The target is a bacterial Knr4/Smi1-like domain-containing protein.

Target sequence: MQENKFRPESYRECKMCNIDLGKYHDRIKAAYEASAFTEGIRPETEGDIKKFEANYASIPSDYRWLLLNLGGCYLAEPWIFDLKELEENYTIFEEAYEEYMSECEHGPAFPVGGLGDGSIVFIDLESGKVRGYNNDYSDLEEIAESFSELILDLVEQVESFS

Starting binder sequence: MSAKDRLLISQARVVLGRYGYPDKSREALEAKDKGDGVRDELIEIVDEVLAEAEDPDARAALTILRAAIAA

The predicted pose of the binder on its target:
């Protein structure tokens, strides 16, 4: 049985096997522009991101890229926080997740978005998987294998009907 | 239900959840069971919220959503 704390060479997250969202920049941008419901492309500034990171925590690289180049993502559920929403939700999530996780062996997590029922969507920083905290259950909900895969899935949903 | 209707349900849930209407967001998910009536159900939900919402940002988002559902 493999330890969750180990990052073996074949483990996709550890080997920089993550999807490079930068290679999909034009495609993602087109999906933002094509969406019937969109707040448009609202990139964050490096300065504002650095202020957040100085006050709270480093933003995972794929999410950081999205914020810098396109801003929050409102294409479909789950939505992805812009920097203001992230700041508003960060401490709330940290407190709620810490309380939930006090009885479990889970690594650190980074909040990235929301579901319509008020649940917070987060990256499990040890595995790279995207999960949601389910208000009706004690267990975590699996949403995507990675943040980048989640973004591309949201884009594909919009592209299917453009 | 068409795949476009699924996307509209998802987008409705985004707007409703994001602006603090989780009960209405749950109702929007139930629209998947309305067959050809999905869009009419979503418009009804949006109009119920618009009848009482005072937050200008929520109202603007709901108005854009309504137009997308109706198109």
């Amino acid at each position: 049985m493999q330890e969750n704390k180990f990052r073996p060479e074949s483990y996709r997250e550890c080997k920089m096997c993550n999807i490079d969202l930068g290679k999909y920049h034009d495609r993602i941008k087109a999906a933002y522009e094509a969406s019937a419901f969109t707040e448009g492309i609202r990139p964050e500034t490096e300065g504002d991101i650095k202020k957040f990171e100085a006050n709270y925590a480093s933003i995972p690289s794929d999410y950081r890229w999205l914020l810098l180049n396109l801003g929050g993502c409102y294409l479909a559920e789950p939505w992805i926080f812009d920097l203001k929403e992230l700041e508003e939700n960060y401490t709330i999530f940290e407190e709620a997740y810490e309380e939930y996780m006090s009885e479990c062996e889970h690594g650190p997590a980074f909040p990235v978005g929301g579901l319509g029922d008020g649940s917070i969507v987060f990256i499990d920083l040890e595995s790279g998987k995207v999960r949601g905290y389910n208000n009706d259950y004690s267990d975590l909900e699996e949403i995507a294998e990675s943040f980048s895969e989640l973004i591309l899935d949201l884009v594909e949903q919009v592209e299917s009907f453009s | 239900m068409s795949a476009k209707d699924r996307l509209l349900i998802s987008q409705a849930r985004v707007v409703l959840g994001r602006y603090g209407y989780p009960d209405k967001s749950r109702e929007a998910l139930e629209a998947k069971d309305k067959g050809d009536g999905v869009r009419d159900e979503l418009i009804e939900i949006v109009d119920e919220v618009l009848a009482e919402a005072e937050d200008p940002d929520a109202r603007a988002a709901l108005t854009i959503l309504r137009a997308a559902i109706a198109a």

Every structure and outcome here comes from prediction, not from measurement.

## Variant 1: S10R

Q: Is S10R likely to reinforce the interaction with the target?

A: No, it likely undermines it severely. Ser10, on the binder's first helix, hydrogen-bonds to the backbone of target Glu77. With arginine, the binder has no reliable placement, which suggests that a long side chain cannot fit this close to the target's backbone. The starting design remains the running best.

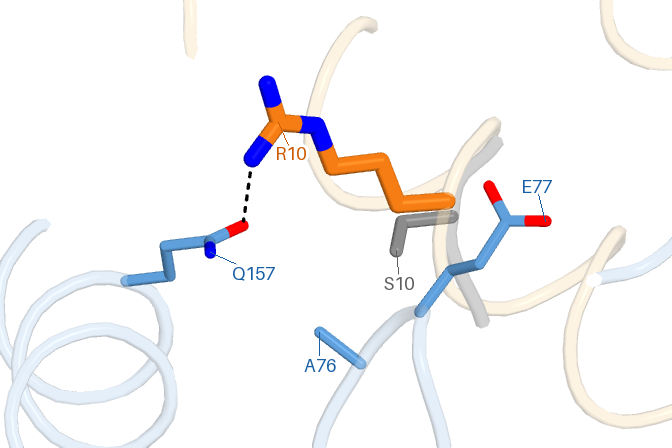
S10R near target Ala76, Glu77 and Gln157, with the old side chain gray, the new one orange and target residues blue. Each close-up shows one of several predicted models, with close polar atoms joined by dashes; the text follows the consensus of the predictions, so the two can differ.

## Variant 2: A68E

Q: A68E would impair predicted recognition of the target. True?

A: Not true; predicted recognition improves. Ala68, on the binder's fourth helix, makes no lasting contact, whereas glutamate lies against target Ala36 and Phe37. No salt bridge appears, so the benefit probably comes from its longer reach. A68E is carried forward.

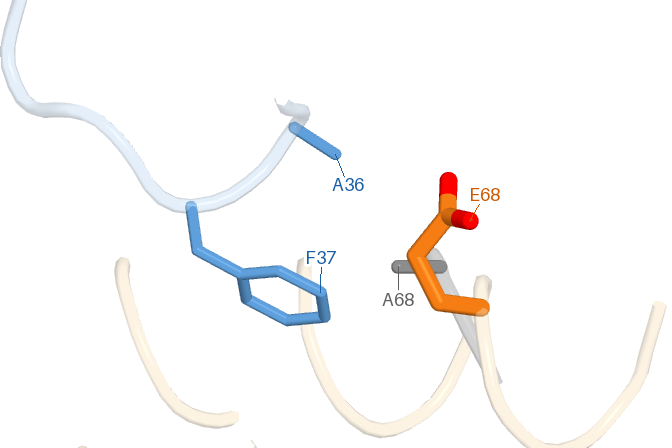
A68E beside target Ala36 and Phe37.

## Variant 3: S10H

Q: Would S10H tighten or loosen the modelled grip on the target?

A: Loosen it, and greatly. Histidine replaces the binder serine that bonds to the backbone of target Glu77, and no convincing complex emerges. Like arginine, it may be too bulky here.

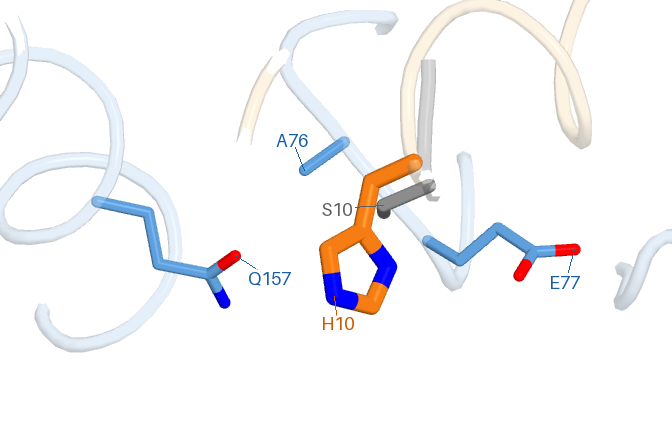
S10H with target Ala76, Glu77 and Gln157.

## Variant 4: L7I

Q: Is the binder predicted to bind better with L7I?

A: No, far worse. Leu7, on the binder's first helix, rests against target Phe161, and so does isoleucine, so the contacts do not explain the drop. Isoleucine branches nearer the backbone, which may suit the helix or the local fit less well.

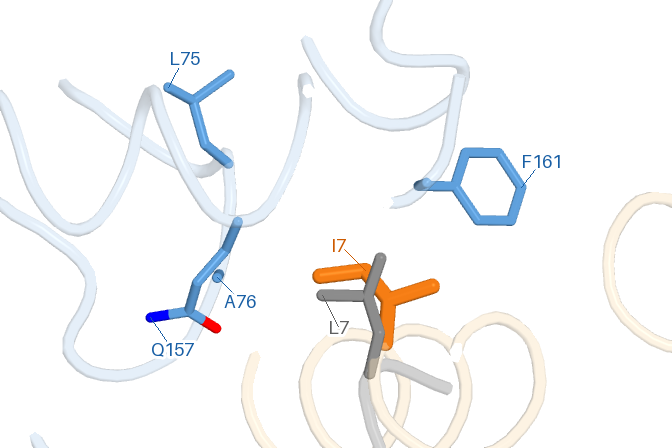
L7I among target Leu75, Ala76, Gln157 and Phe161.

## Variant 5: I64E

Q: Is the interaction likely to be reinforced by I64E?

A: No, it is likely much weakened. Ile64, on the binder's fourth helix, covers target Ala36 and Phe37. Glutamate retains only Phe37, and binder Glu68 also loses touch with Ala36. This nonpolar patch seems to tolerate a charge far less well at binder position 64 than at 68.

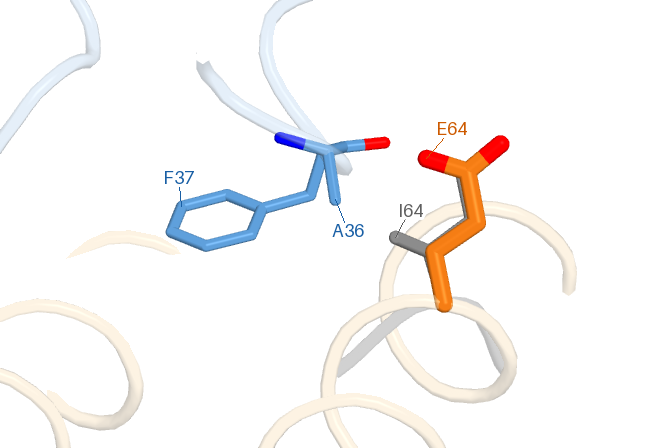
I64E next to target Ala36 and Phe37.

## Variant 6: L7V

Q: L7V would impair modelled recognition of the target. True?

A: True, modelled recognition suffers badly. Valine still meets target Phe161, but binder Ala3 loses that ring, and binder Gln11 loses its hydrogen bond to the backbone of target Leu75. A shorter side chain, branched like isoleucine, may shift how the first helix sits.

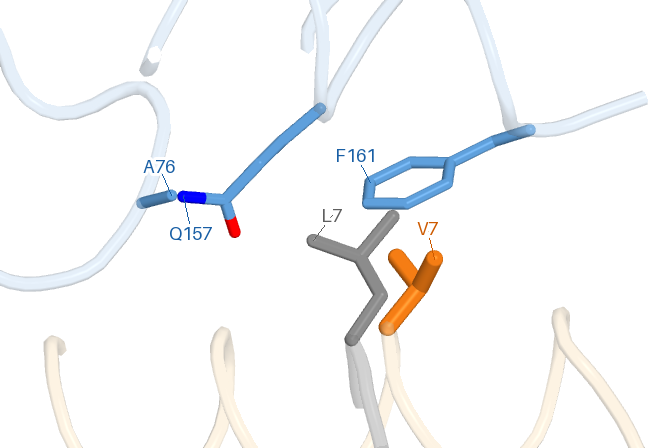
L7V near target Ala76, Gln157 and Phe161.

## Variant 7: R18K

Q: Would R18K tighten or loosen the predicted grip?

A: Loosen it sharply. Arg18, on the binder's first helix, lies against target Tyr74 and Trp79, hydrogen-bonds to Tyr74 and forms a salt bridge with target Glu85. Lysine keeps the packing and the salt bridge but not the hydrogen bond. Positive charge alone apparently cannot replace arginine's flat, hydrogen-bonding tip.

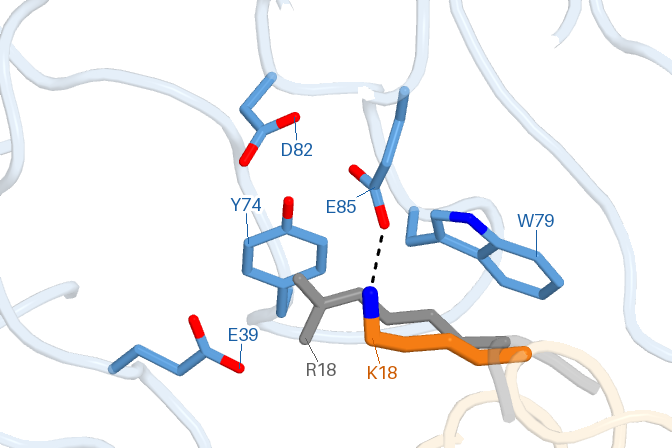
R18K with target residues including Tyr74, Trp79 and Glu85.

## Variant 8: R18Y

Q: Is binding expected to be better with R18Y?

A: No, much worse. The binder can no longer be placed with confidence. Tyrosine cannot reproduce the salt bridge from binder Arg18 to target Glu85, and its rigid ring may fit poorly beside target Tyr74 and Trp79.

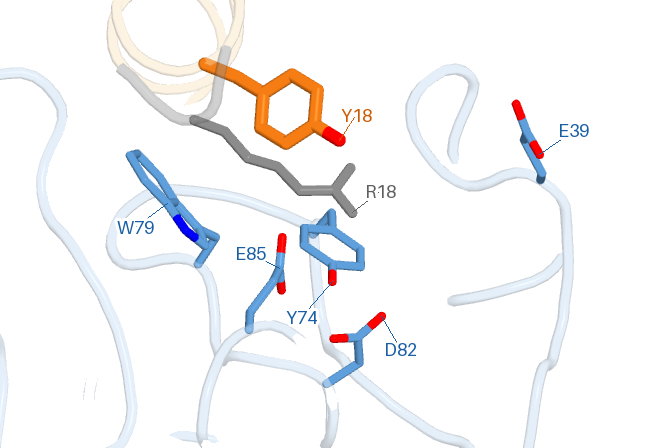
R18Y among target Glu39, Tyr74, Trp79, Asp82 and Glu85.

## Variant 9: S25G

Q: Is S25G likely to reinforce the interaction?

A: Yes, it likely reinforces it greatly. Ser25, on the binder's second helix, sits against target Gly116 and hydrogen-bonds to its backbone, while glycine only grazes that residue. Lost contacts do not explain a gain, but removing the side chain may let the binder settle more comfortably against this loop. S25G joins A68E in the running best.

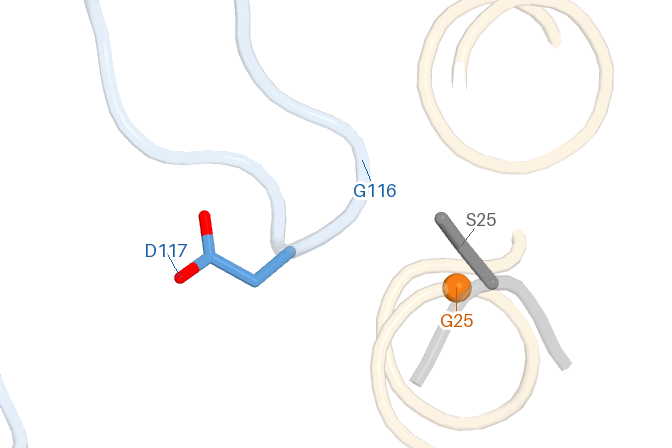
S25G beside target Gly116 and Asp117.

## Variant 10: R18Y with Gly25

Q: With S25G in place, R18Y would impair predicted recognition. True?

A: True, and by a wide margin. Binder Tyr18 now has a defined position against target Tyr74, Trp79 and Glu85. However, a hydrogen bond to Glu85 replaces the salt bridge, the hydrogen bond to Tyr74 disappears, and binder Leu7 loses target Val158. Together with the lysine result, this suggests that the site needs both arginine's charge and its geometry.

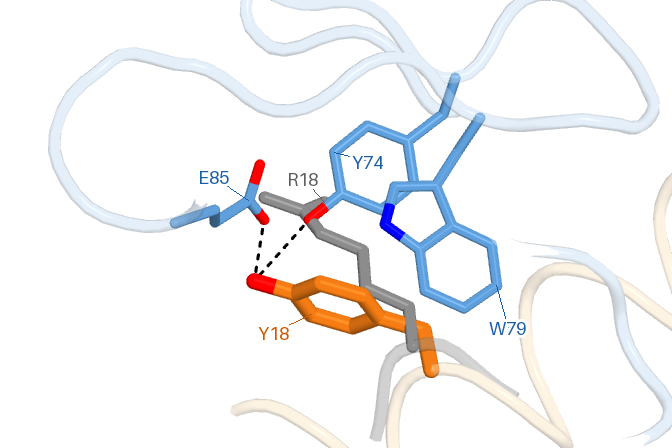
R18Y beside target Tyr74, Trp79 and Glu85.

## Variant 11: R13G

Q: Would R13G tighten or loosen the computed grip?

A: Loosen it. Arg13, on the binder's first helix, contacts target Gly116 and forms a salt bridge with target Glu77. Glycine merely brushes these residues and target Trp79. Binder Val14 gains contact with target Tyr74, but that seemingly cannot offset the lost charge pair and packing.

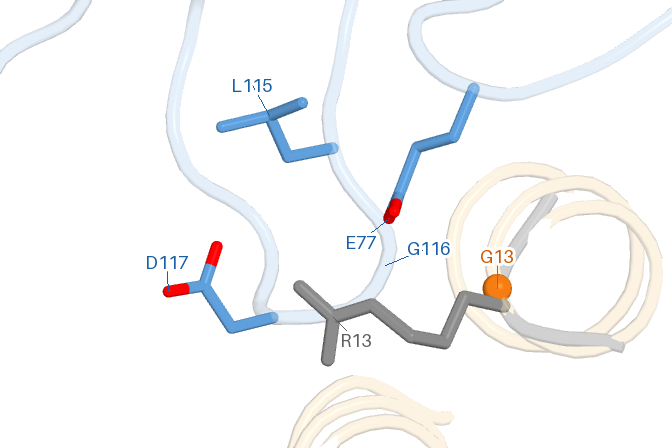
R13G near target Glu77, Leu115, Gly116 and Asp117.

## Variant 12: L7H

Q: Does L7H give better predicted binding?

A: No, worse. In the running best, binder Leu7 nestles against target Val158 and Phe161. Histidine keeps Phe161 but trades Val158 for target Gln157. Its more polar ring is probably a poorer match for this hydrophobic surface.

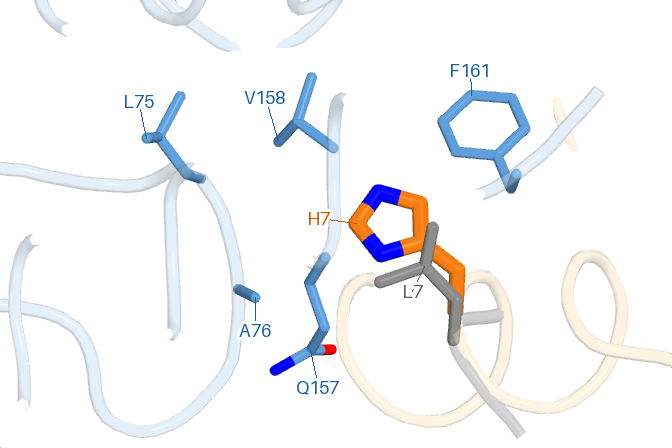
L7H with target residues including Gln157, Val158 and Phe161.

## Variant 13: K4H

Q: Is the interaction likely to be reinforced by K4H?

A: No, it is likely left about as it is. Lys4, near the start of the binder's first helix, leans on target Phe161, and histidine does the same. A full positive charge seems unnecessary here. The running best keeps lysine.

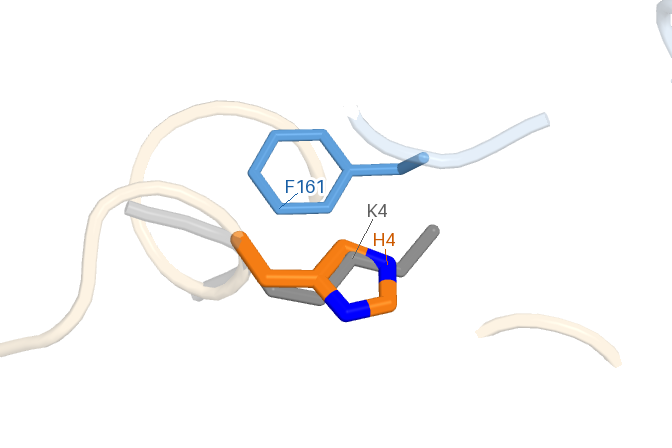
K4H next to target Phe161.

## Variant 14: K4Y

Q: K4Y would impair computed recognition of the target. True?

A: True, computed recognition falls steeply. Binder Lys4 touches target Phe161, but tyrosine leaves the binder without a dependable docking position. Since histidine is tolerated, the trouble may be tyrosine's larger ring, though no reliable contacts confirm this.

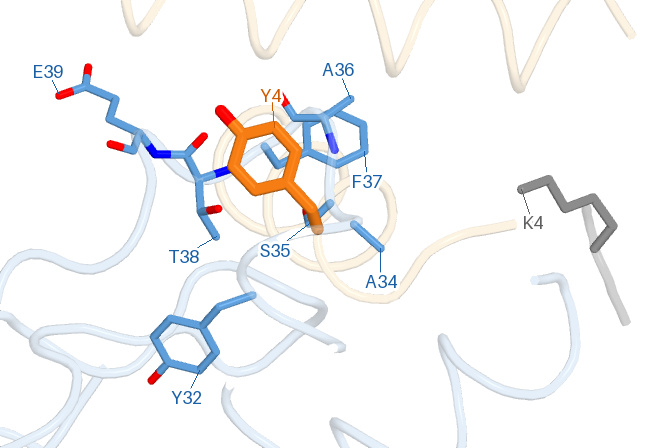
K4Y laid onto the earlier design's pose, with target Tyr32 and Ala34 through Glu39.

## Variant 15: G17L

Q: Would G17L tighten or loosen the modelled grip?

A: Loosen it drastically. Gly17, on the binder's first helix, lies just within reach of target Trp79, Leu115 and Gly116. With leucine, the arrangement of the complex becomes uncertain. Glycine probably allows a close approach that a large side chain blocks.

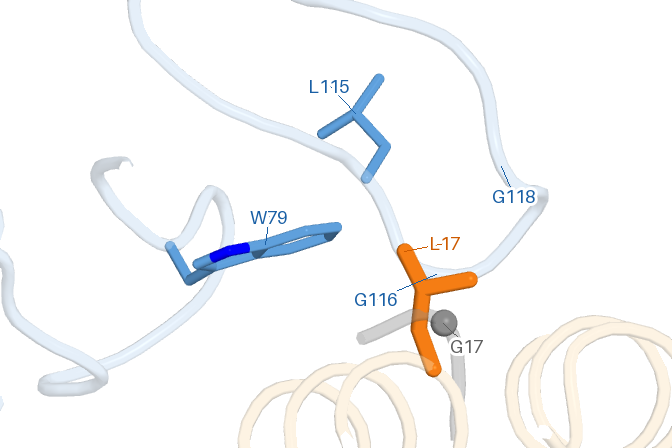
G17L among target Trp79, Leu115, Gly116 and Gly118.

## Variant 16: R13W

Q: Is the binder expected to bind better with R13W?

A: No, far worse. The swap removes the charge that binder Arg13 pairs with target Glu77, and no trustworthy pose results. Glycine removes that charge too but costs less, so tryptophan's bulk may add crowding near target Gly116.

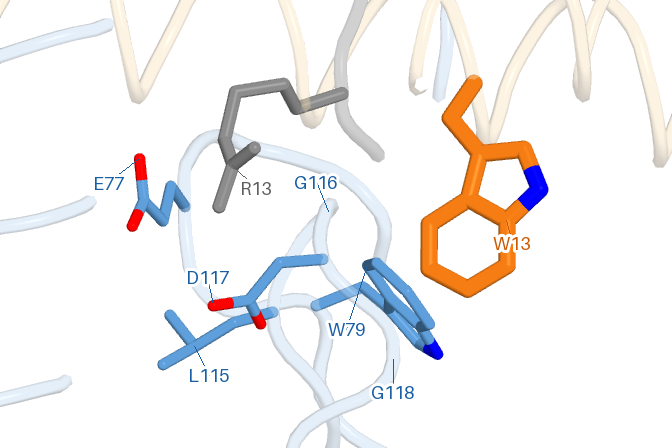
R13W with target Glu77, Trp79 and Leu115 through Gly118.

## Variant 17: L7Y

Q: Is L7Y likely to reinforce the interaction?

A: No, it likely undermines it. Tyrosine keeps leucine's contacts with target Val158 and Phe161, reaches target Gln157 and hydrogen-bonds to the backbone of target Leu75. Yet binder Leu65 and Glu68 both lose target Phe37. The larger ring may tilt the binder, gaining local contacts at the expense of the fourth helix.

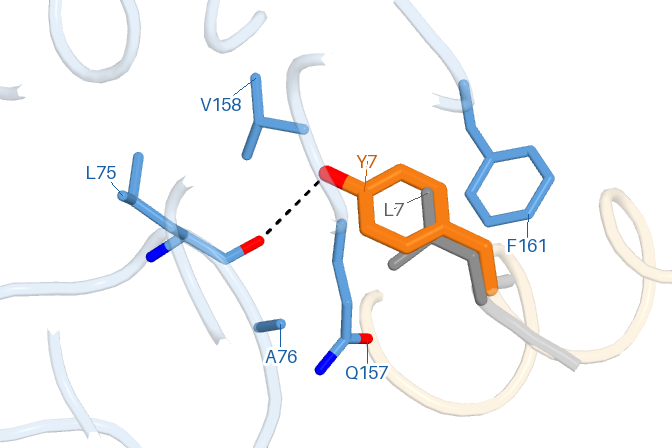
L7Y among target Leu75, Ala76, Gln157, Val158 and Phe161.

## Variant 18: A3S

Q: A3S would impair predicted recognition of the target. True?

A: Not true; predicted recognition stays roughly steady. Ala3, at the start of the binder's first helix, touches target Phe161, and serine preserves that contact, presumably because it is similarly small. The running best keeps alanine.

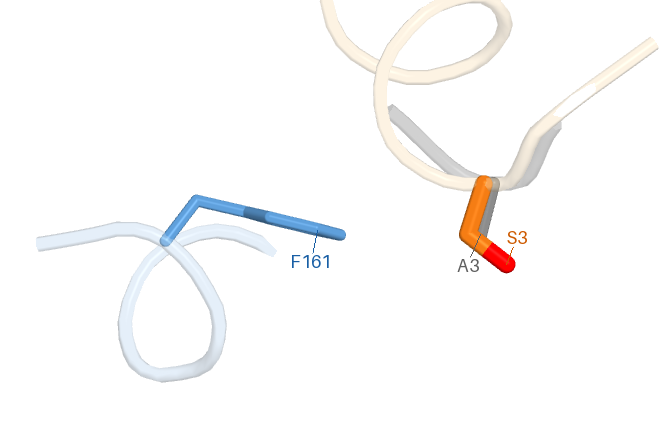
A3S beside target Phe161.

## The overall best design

The best design combines A68E and S25G. It is predicted to bind far better than the starting design, and its interface is modelled with confidence.

Final binder sequence: MSAKDRLLISQARVVLGRYGYPDKGREALEAKDKGDGVRDELIEIVDEVLAEAEDPDARAALTILRAEIAA

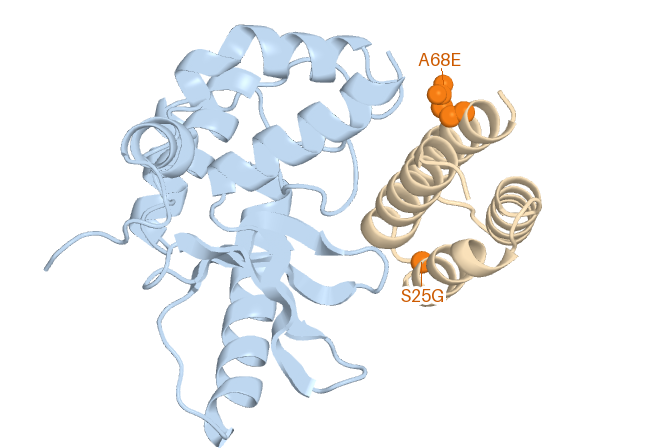
The whole final complex, with the target pale blue, the binder pale orange and the A68E and S25G changes as orange spheres.

## What this target wants from a binder

The predictions favor a first helix that carries most of the interface. Binder position 7 prefers leucine against target Val158 and Phe161, and position 10 prefers a small serine bonding to the backbone of target Glu77. Arginine is favored at 13, pairing with target Glu77, and at 18, engaging target Tyr74, Trp79 and Glu85. Binder Gln11, Val14 and Val15 also make contact, but no swap tests them.

Facing the target loop around Gly116, the predictions favor leaving room, with glycine at binder positions 17 and 25. Over target Ala36 and Phe37, they favor nonpolar isoleucine at binder position 64 and the reach of glutamate at 68.

They argue against bulky replacements at binder positions 10, 13 and 17, isoleucine, valine or rings at 7, a negative charge at 64, and giving up either of those arginines. Serine at 3 and histidine at 4 are tolerated without clear gain, but tyrosine at 4 is best avoided.